# A nanobody interface on a Sphingomonas DUF3052 protein

The surface covered by the binder, on a DUF3052 domain-containing protein from Sphingomonas, consisted of helical segments beside a stretch of β-strand and mixed aliphatic side chains with polar and acidic ones. The binder was a nanobody (VHH). All structures and binding outcomes described here were predicted by computation, and none came from an assay.

Target sequence: MAADHILAEQLGLKPGIRCWFHNLPEALRARIDADALGIEEQPTATDGLQCAVLCASDSDALRRELTALAPLMATKGIVWILLPVSGGTAELERMDHLAAPVNLVIADTCGFDENWSGTKLIGR

Starting nanobody sequence: DVQLVESGGGLVQPGGSLRLSCAASESINFDSQLAWYRQGPGEQRELVAVILTGGLTIYADSVKGRFTISRDNAKNMVYLLMSNLRPEDTAVYYCNRFFSSPWGQGTQVTVSS

This is the structural model for those sequences.
Amino acid sequence: MAADHILAEQLGLKPGIRCWFHNLPEALRARIDADALGIEEQPTATDGLQCAVLCASDSDALRRELTALAPLMATKGIVWILLPVSGGTAELERMDHLAAPVNLVIADTCGFDENWSGTKLIGR
Amino acid sequence: DVQLVESGGGLVQPGGSLRLSCAASESINFDSQLAWYRQGPGEQRELVAVILTGGLTIYADSVKGRFTISRDNAKNMVYLLMSNLRPEDTAVYYCNRFFSSPWGQGTQVTVSS
Repeated sequence: MAADHILAEQLGLKPGIRCWFHNLPEALRARIDADALGIEEQPTATDGLQCAVLCASDSDALRRELTALAPLMATKGIVWILLPVSGGTAELERMDHLAAPVNLVIADTCGFDENWSGTKLIGR
Repeated sequence: DVQLVESGGGLVQPGGSLRLSCAASESINFDSQLAWYRQGPGEQRELVAVILTGGLTIYADSVKGRFTISRDNAKNMVYLLMSNLRPEDTAVYYCNRFFSSPWGQGTQVTVSS
């Protein structure tokens, strides 16, 4: 209950890393306890982020968020984009189009629960 | 260097069923996402189904409820069970790891009277 080791491992949350979480669904956000995990959670996106996890309401919002976020990421920083499973394969295919303009590539896709999956983006 | 070989395609009547198979040359024992794609005549290749490491499956709207992706890690196999086939499902079907560049030869599925 204090920390969710499975979700933290899936996301790559390790003690000491600088993290930012944005617009996460409550079911996933409730499973992340920054103090218990020992992560340096940032209240806003700041320079040198090592892990960012975000959800956006639509493709235009997501594109804007990634454009603003990408230059703030640390070398080898990881960006997770949360996608609803109900959105089907169309959501997955759009990630290639959204990642390329900001020099990010898809490195992995992971299921977190019955409602949410995530796409892992890393620097080219 | 894992190779993926598709099989199981053929000619089938509308409403019919087929099971496609994808054989891996060696054990898929790392965190791989496995997917089926298809490319119809004059069309771009599209993602049809994906099975994630946790076993969660995601489908294209056009095949949801009719197609089922599954994997058997003991046999190094990925399957696509296709039911209630329609002429629009006519395509070359490819199996691949998500993020993999090389495509196999695929297996042809033709749905026609």

Numbering is sequential along each chain and follows no antibody scheme. In the starting model, binder L47, I58, Y59 and A60 gathered around target T89, while binder Q33, L52 and F98 met the strand at target T109. Each design was made by mutating the best binder so far, the incumbent, and was compared with it.

## CDR3 and the CDR2 turn

Design 1 combined L56M in CDR2, where leucine had touched target V85, with F99L in CDR3, where phenylalanine had rested on target I106. Once these mutations were made, the predicted interaction with the target was undermined, and the starting sequence remained the incumbent. The complex could not be modelled reliably, so neither the cause nor the responsible mutation was identified.

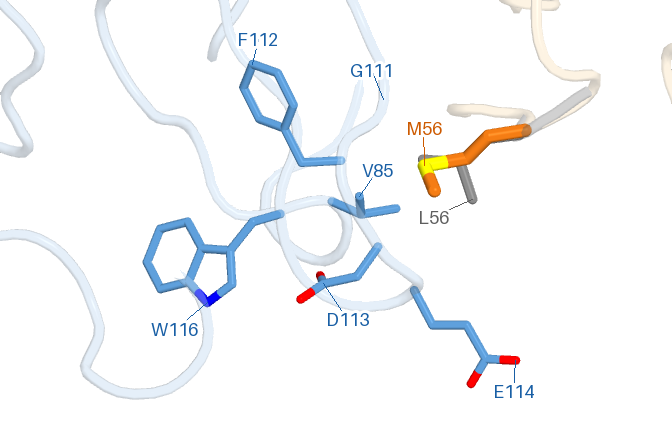
Binder L56M near target V85, G111 and D113, with the old side chain in gray, the new one in orange and target residues in blue. Each close-up shows one of several predicted models, with close polar atoms joined by dashes; the discussion ignores those that don't recur across predictions.

Design 2 introduced F99W alone, enlarging the ring that lay against target I106. The mutation was likely an improvement and was carried forward. Tryptophan retained the I106 contact, reached target L92 and formed a hydrogen bond with target T109. The indole, with its broad face and NH donor, probably suited a site where hydrophobic side chains adjoined a hydroxyl group.

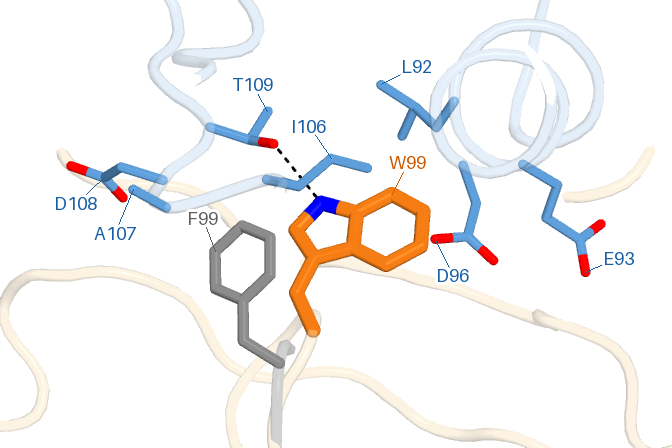
Binder F99W with target L92, I106 and T109.

Design 3 paired G55N and L56V in CDR2. The glycine had made no persistent contact, while the leucine had touched target V85 and G111 in the incumbent. The computed verdict was a gain, and both mutations were kept. N55 still had no stable partner and V56 touched only G111, but binder L52 now reached target G111, T53 hydrogen-bonded to that residue's backbone, and binder I58 met target V85. The benefit may have come from a better seating of the whole loop, although neither mutation could be credited separately.

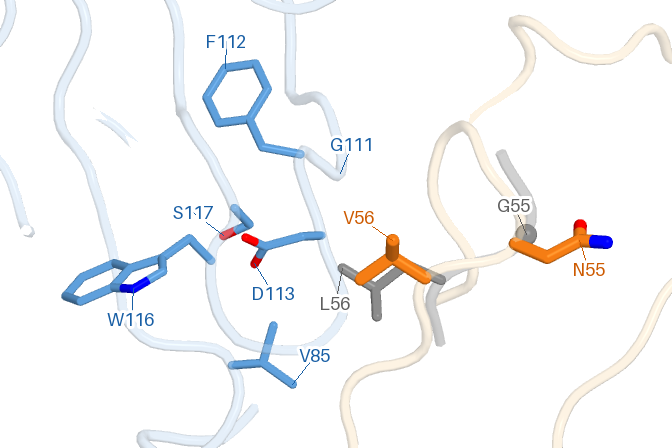
Binder G55N and L56V near target V85, G111 and D113.

## The flanks of CDR2 and their CDR3 neighbor

Design 4 carried Y59I, at a CDR2 position whose backbone had hydrogen-bonded to that of target T89. Our model estimated that the mutation diminished binding, and it was dropped. Isoleucine lost this bond and only grazed target G88 and T89, while binder A60 exchanged its own hydrogen bond to T89 for simple packing. A β-branched side chain may have disturbed the local backbone geometry.

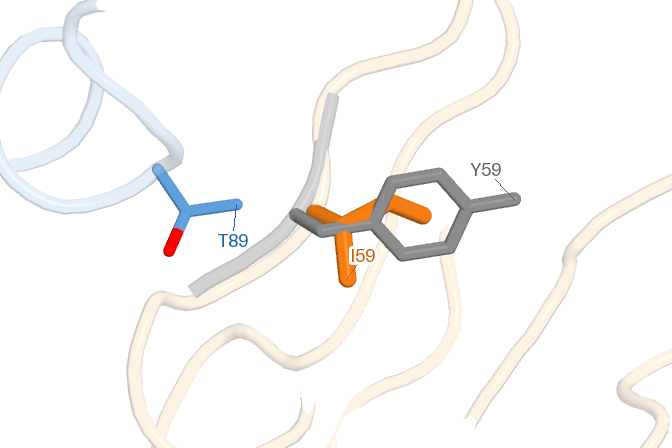
Binder Y59I beside target T89.

Design 5 used L52A to shorten a CDR2 leucine that had lain along target T109, C110 and G111. With this mutation in place, the predicted interaction was severely undermined, and design 3 stood. Alanine reached only T109. Binder T53 shifted from target G111 toward T109 and C110, binder I58 left target V85, and binder W99 lost its hydrogen bond. A new contact between binder V50 and target L92 did not compensate. The leucine probably both covered the strand and held the loop in register.

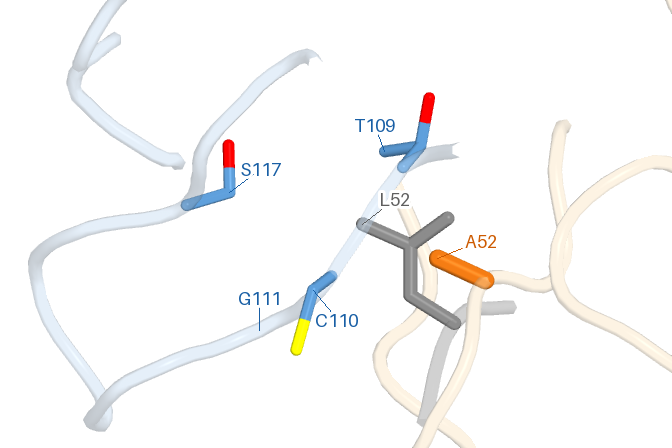
Binder L52A opposite target T109, C110 and G111.

Design 6, Y59F, removed the hydroxyl from the tyrosine whose main chain paired with target T89. It was likely a wash, and tyrosine was retained. Phenylalanine made the same backbone hydrogen bond, suggesting that the hydroxyl contributed little.

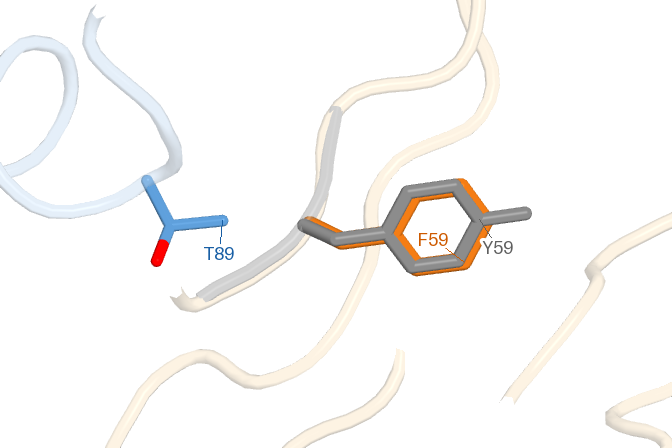
Binder Y59F beside target T89.

Design 7 joined V56A, at the contact with target G111, to W99F, which replaced the indole engaging target L92, I106 and T109. The prediction was a large loss, and neither mutation was adopted. No dependable binding geometry emerged. Reversing the favorable mutation of design 2 plausibly contributed, but the share due to V56A was unknown.

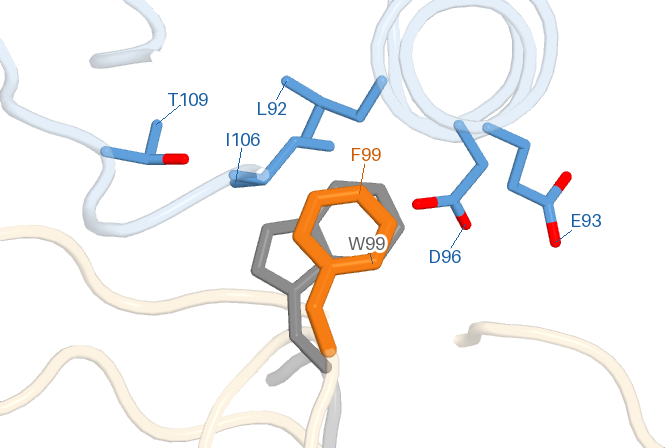
Binder W99F with target L92, I106 and T109.

Design 8, Y59M, put a flexible side chain on the residue that bonded to the backbone of target T89. Our model estimated that binding was essentially unchanged, so the incumbent stayed. Methionine preserved that bond, although binder A60 lost its hydrogen bond to T89. Because A60 had also lost it in design 4, the penalty for isoleucine more probably arose at position 59 itself.

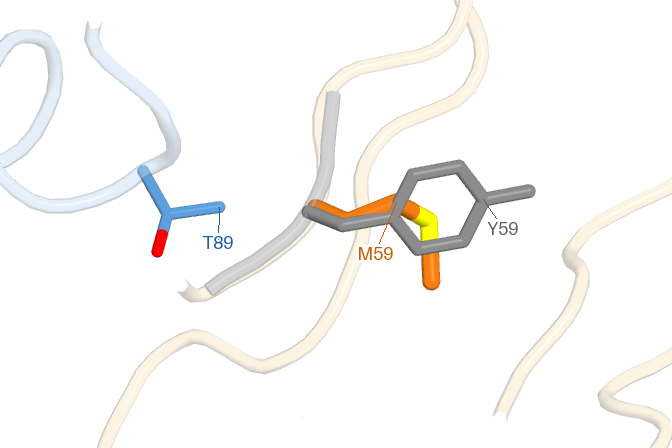
Binder Y59M beside target T89.

## The helical face and adjoining strand

Design 9 combined T53A and I58V in CDR2. The threonine had hydrogen-bonded to the backbone of target G111, and the isoleucine had nestled among target V85, G88, T89 and L92. Once both were trimmed, the modelled interaction was greatly weakened, and the pair was discarded. The binder could not be placed with confidence. Loss of the hydroxyl, poorer filling of the helical patch, or both could have been responsible.

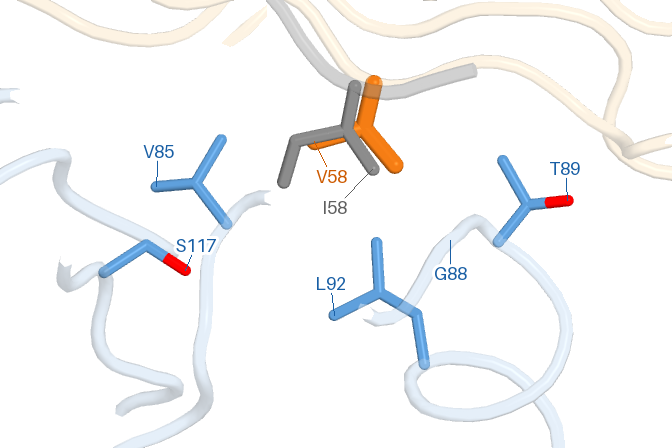
Binder I58V among target V85, G88, T89 and L92.

Design 10 introduced V50Y at a CDR2 residue that had only brushed target L92. This was likely a major setback, and valine was kept. The model gave no trustworthy complex to inspect, but the space beside the helix may have been too small for a tyrosine ring.

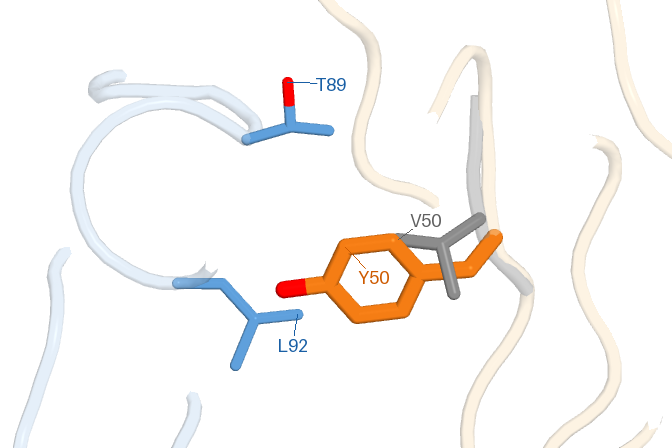
Binder V50Y near target T89 and L92.

Design 11 coupled L52A, at the contact with target T109 through G111, with I58R, at the contact with target V85, G88, T89 and L92. The computed result was a large loss, with no reliable placement of the binder, and design 3 remained the incumbent. L52A had already been very costly alone, so any further penalty from placing a charge on the largely nonpolar patch could not be separated.

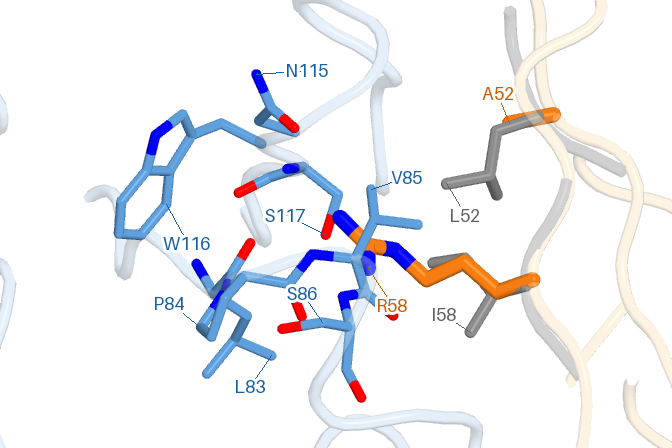
Binder I58R and L52A, superimposed on the earlier design's pose, with target P84, V85, W116 and S117.

Design 12 replaced adjacent CDR3 aromatics through F98S and W99R. F98 had leaned on target L92 and T109, and W99 had engaged those residues and I106. Our model estimated that the pair left binding about the same, and it was not carried forward. Serine made no lasting contact, whereas arginine formed salt bridges with target E93 and D96. Charge pairing on the acidic side of the helix may have offset the lost aromatic packing.

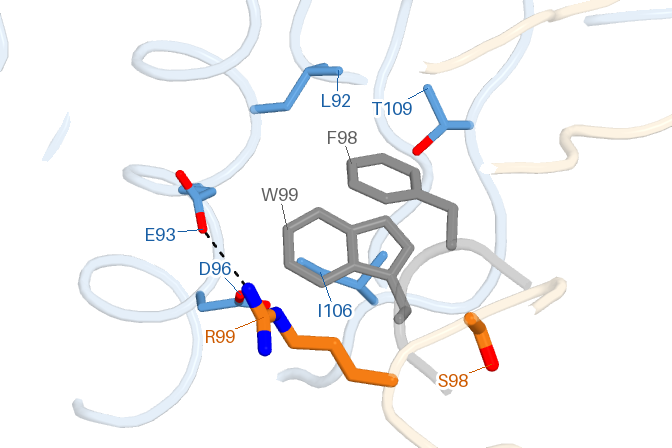
Binder F98S and W99R with target L92, E93, D96, I106 and T109.

## The strand around target G111 and nearby helical sites

Design 13, L52E, placed a carboxylate where leucine had covered target T109, C110 and G111. Once it was made, the predicted interaction was sharply undermined, and leucine was retained. No well-defined complex resulted. Together with L52A, this suggested a need for nonpolar bulk, since glutamate is costly to desolvate and would have faced an already acidic region.

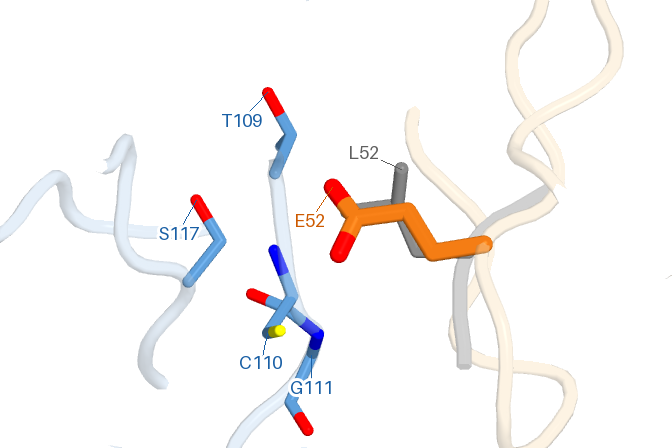
Binder L52E, overlaid on the earlier design's pose, opposite target T109, C110 and G111.

Design 14 combined T53I and Y59M, at residues that had hydrogen-bonded to the backbones of target G111 and T89, respectively. The combination was likely a setback and was set aside. I53 bonded to G111 through its own main chain, M59 kept the T89 bond, and binder A60 again lost its bond to T89. As Y59M alone had been neutral, removal of the threonine hydroxyl was the more probable cause.

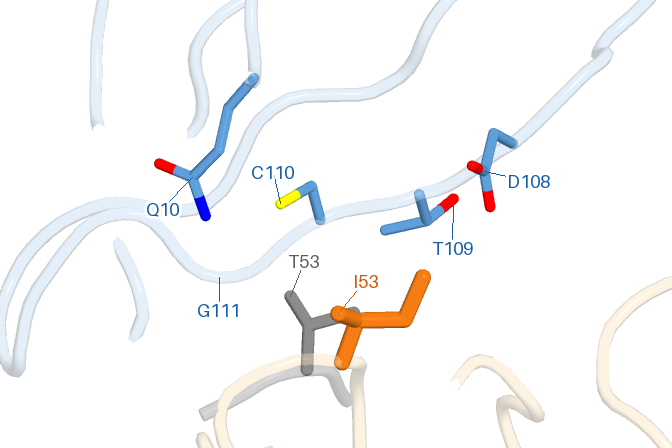
Binder T53I near target Q10, C110 and G111.

Design 15 made the single mutation I58K at the residue seated among target V85, G88, T89 and L92. The predicted verdict was a heavy loss, and isoleucine stayed. Although the bound arrangement was too uncertain to interpret, burying a charged amine against valine and leucine would be expected to be unfavorable.

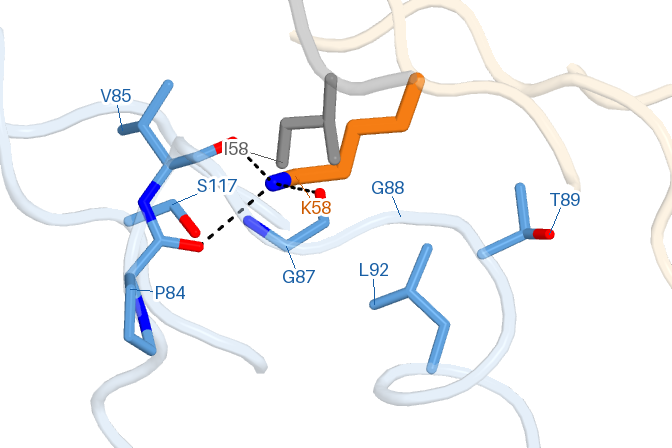
Binder I58K among target V85, G88, T89 and L92.

Design 16 carried T53M, replacing the threonine that bonded to the backbone of target G111. Our model estimated that it reduced binding, leaving design 3 in place. Methionine made only glancing contact with G111 and no hydrogen bond. In agreement with design 14, a small polar side chain appeared to suit this stretch of backbone better than a larger hydrophobic one.

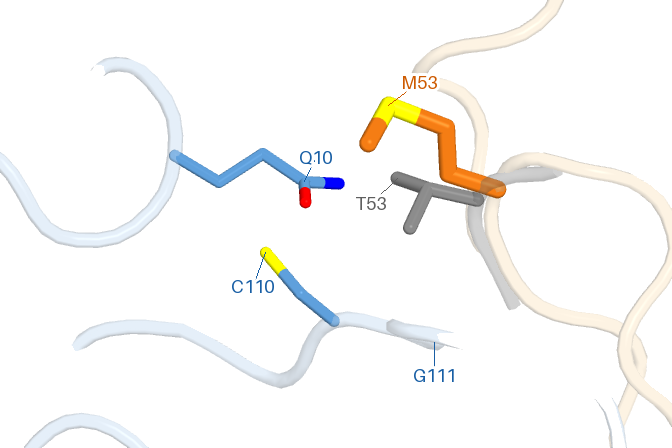
Binder T53M near target Q10, C110 and G111.

Design 17 paired G54N, at a CDR2 glycine without a consistent target partner, with W99R, at the tryptophan contacting target L92, I106 and T109. Once these mutations were made, the predicted interaction was strengthened, and this design became the incumbent. N54 hydrogen-bonded to the backbone of target G111. R99 formed a salt bridge with target D96 and bonded to the L92 backbone while preserving the I106 packing and T109 hydrogen bond. Binder L47 gave up its backbone bond to target T89. Arginine seemed able to fill much of tryptophan's role while adding a complementary charge, here with F98 still beside it, but neither mutation was tested alone.

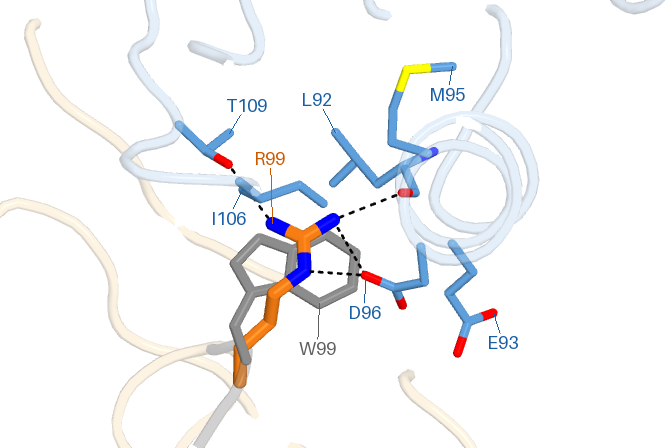
Binder W99R with target L92, D96, I106 and T109.

Design 18 combined L52H, at the leucine spanning target T109 through G111, with Y59I, at the backbone link to target T89. The pair was likely a severe setback and was rejected. Histidine kept the strand contacts and added a hydrogen bond to T109, yet binder Q33 lost its bond to target D108, and binder T53 lost those it had made in the incumbent to target Q10 and G111. I59 again merely skimmed target G88 and T89, with binder A60 settling against T89. Since Y59I alone had been less damaging in an earlier background, histidine may have added to the cost by unsettling its neighbors.

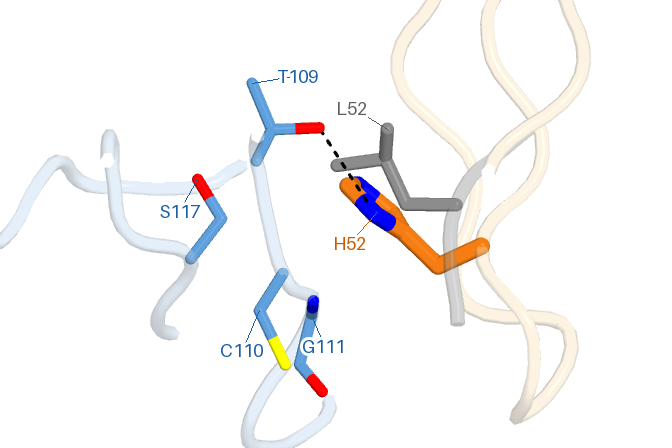
Binder L52H opposite target T109, C110 and G111.

Design 19 introduced T53Q and I58F, enlarging both the threonine bonded to target Q10 and G111 and the isoleucine lodged against target V85, G88, T89 and L92. The calculation returned a large loss, and the incumbent was unchanged. No credible bound structure was obtained. Crowding at either site was possible, but the two effects were not distinguished.

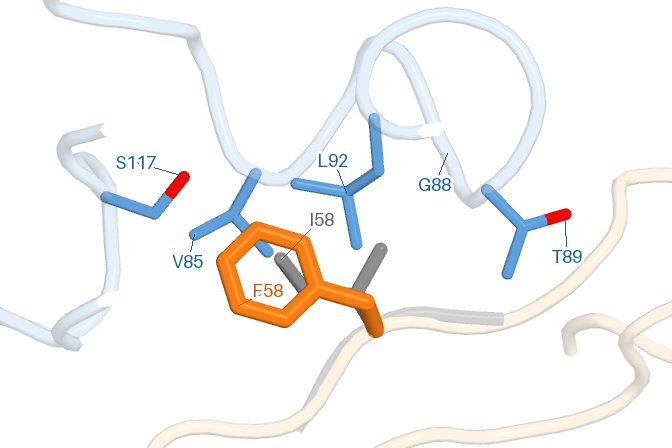
Binder I58F, superimposed on the earlier design's pose, among target V85, G88, T89 and L92.

## The assembled interface

Design 17 was the best overall and was predicted to bind far better than the starting nanobody. It differed from the start by G54N, G55N, L56V and F99R, the last reached by way of tryptophan.

Final nanobody sequence: DVQLVESGGGLVQPGGSLRLSCAASESINFDSQLAWYRQGPGEQRELVAVILTNNVTIYADSVKGRFTISRDNAKNMVYLLMSNLRPEDTAVYYCNRFRSSPWGQGTQVTVSS

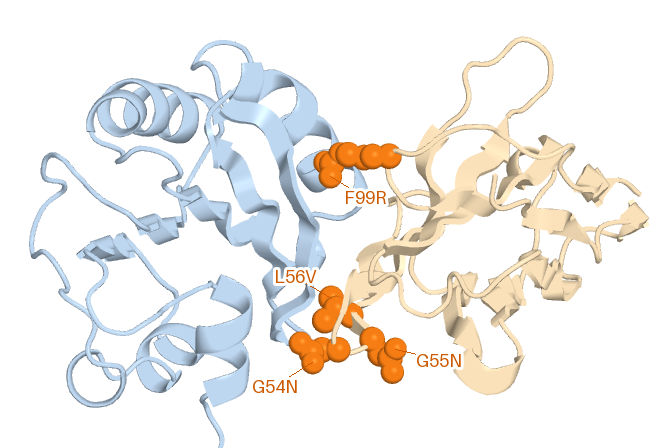
The final complex, with the target in pale blue, the binder in pale orange and side chains that differ from the start as orange spheres.

In this confidently modelled complex, CDR2 carried much of the interface. The predictions favored aliphatic side chains at two binder positions, L52 on the target strand and I58 on the helical patch, together with the small hydroxyl-bearing T53 beside target Q10 and G111. N54 and V56 also met target G111, although each had entered with another mutation. At binder position 59, the backbone bond to target T89 appeared to matter most, and tyrosine, phenylalanine and methionine all supported it.

In CDR3, the predictions favored a large side chain at position 99 that could both pack and donate hydrogen bonds: tryptophan over phenylalanine or, in the company of N54 and F98, an arginine reaching target D96. Binder F98 bridged target L92 and T109, while the unmutated Q33, L47 and K64 supplied further contacts of untested importance. The predictions argued against shortening L52, placing glutamate at 52 or lysine at 58, and introducing larger hydrophobic residues at 53, tyrosine at 50 or isoleucine at 59.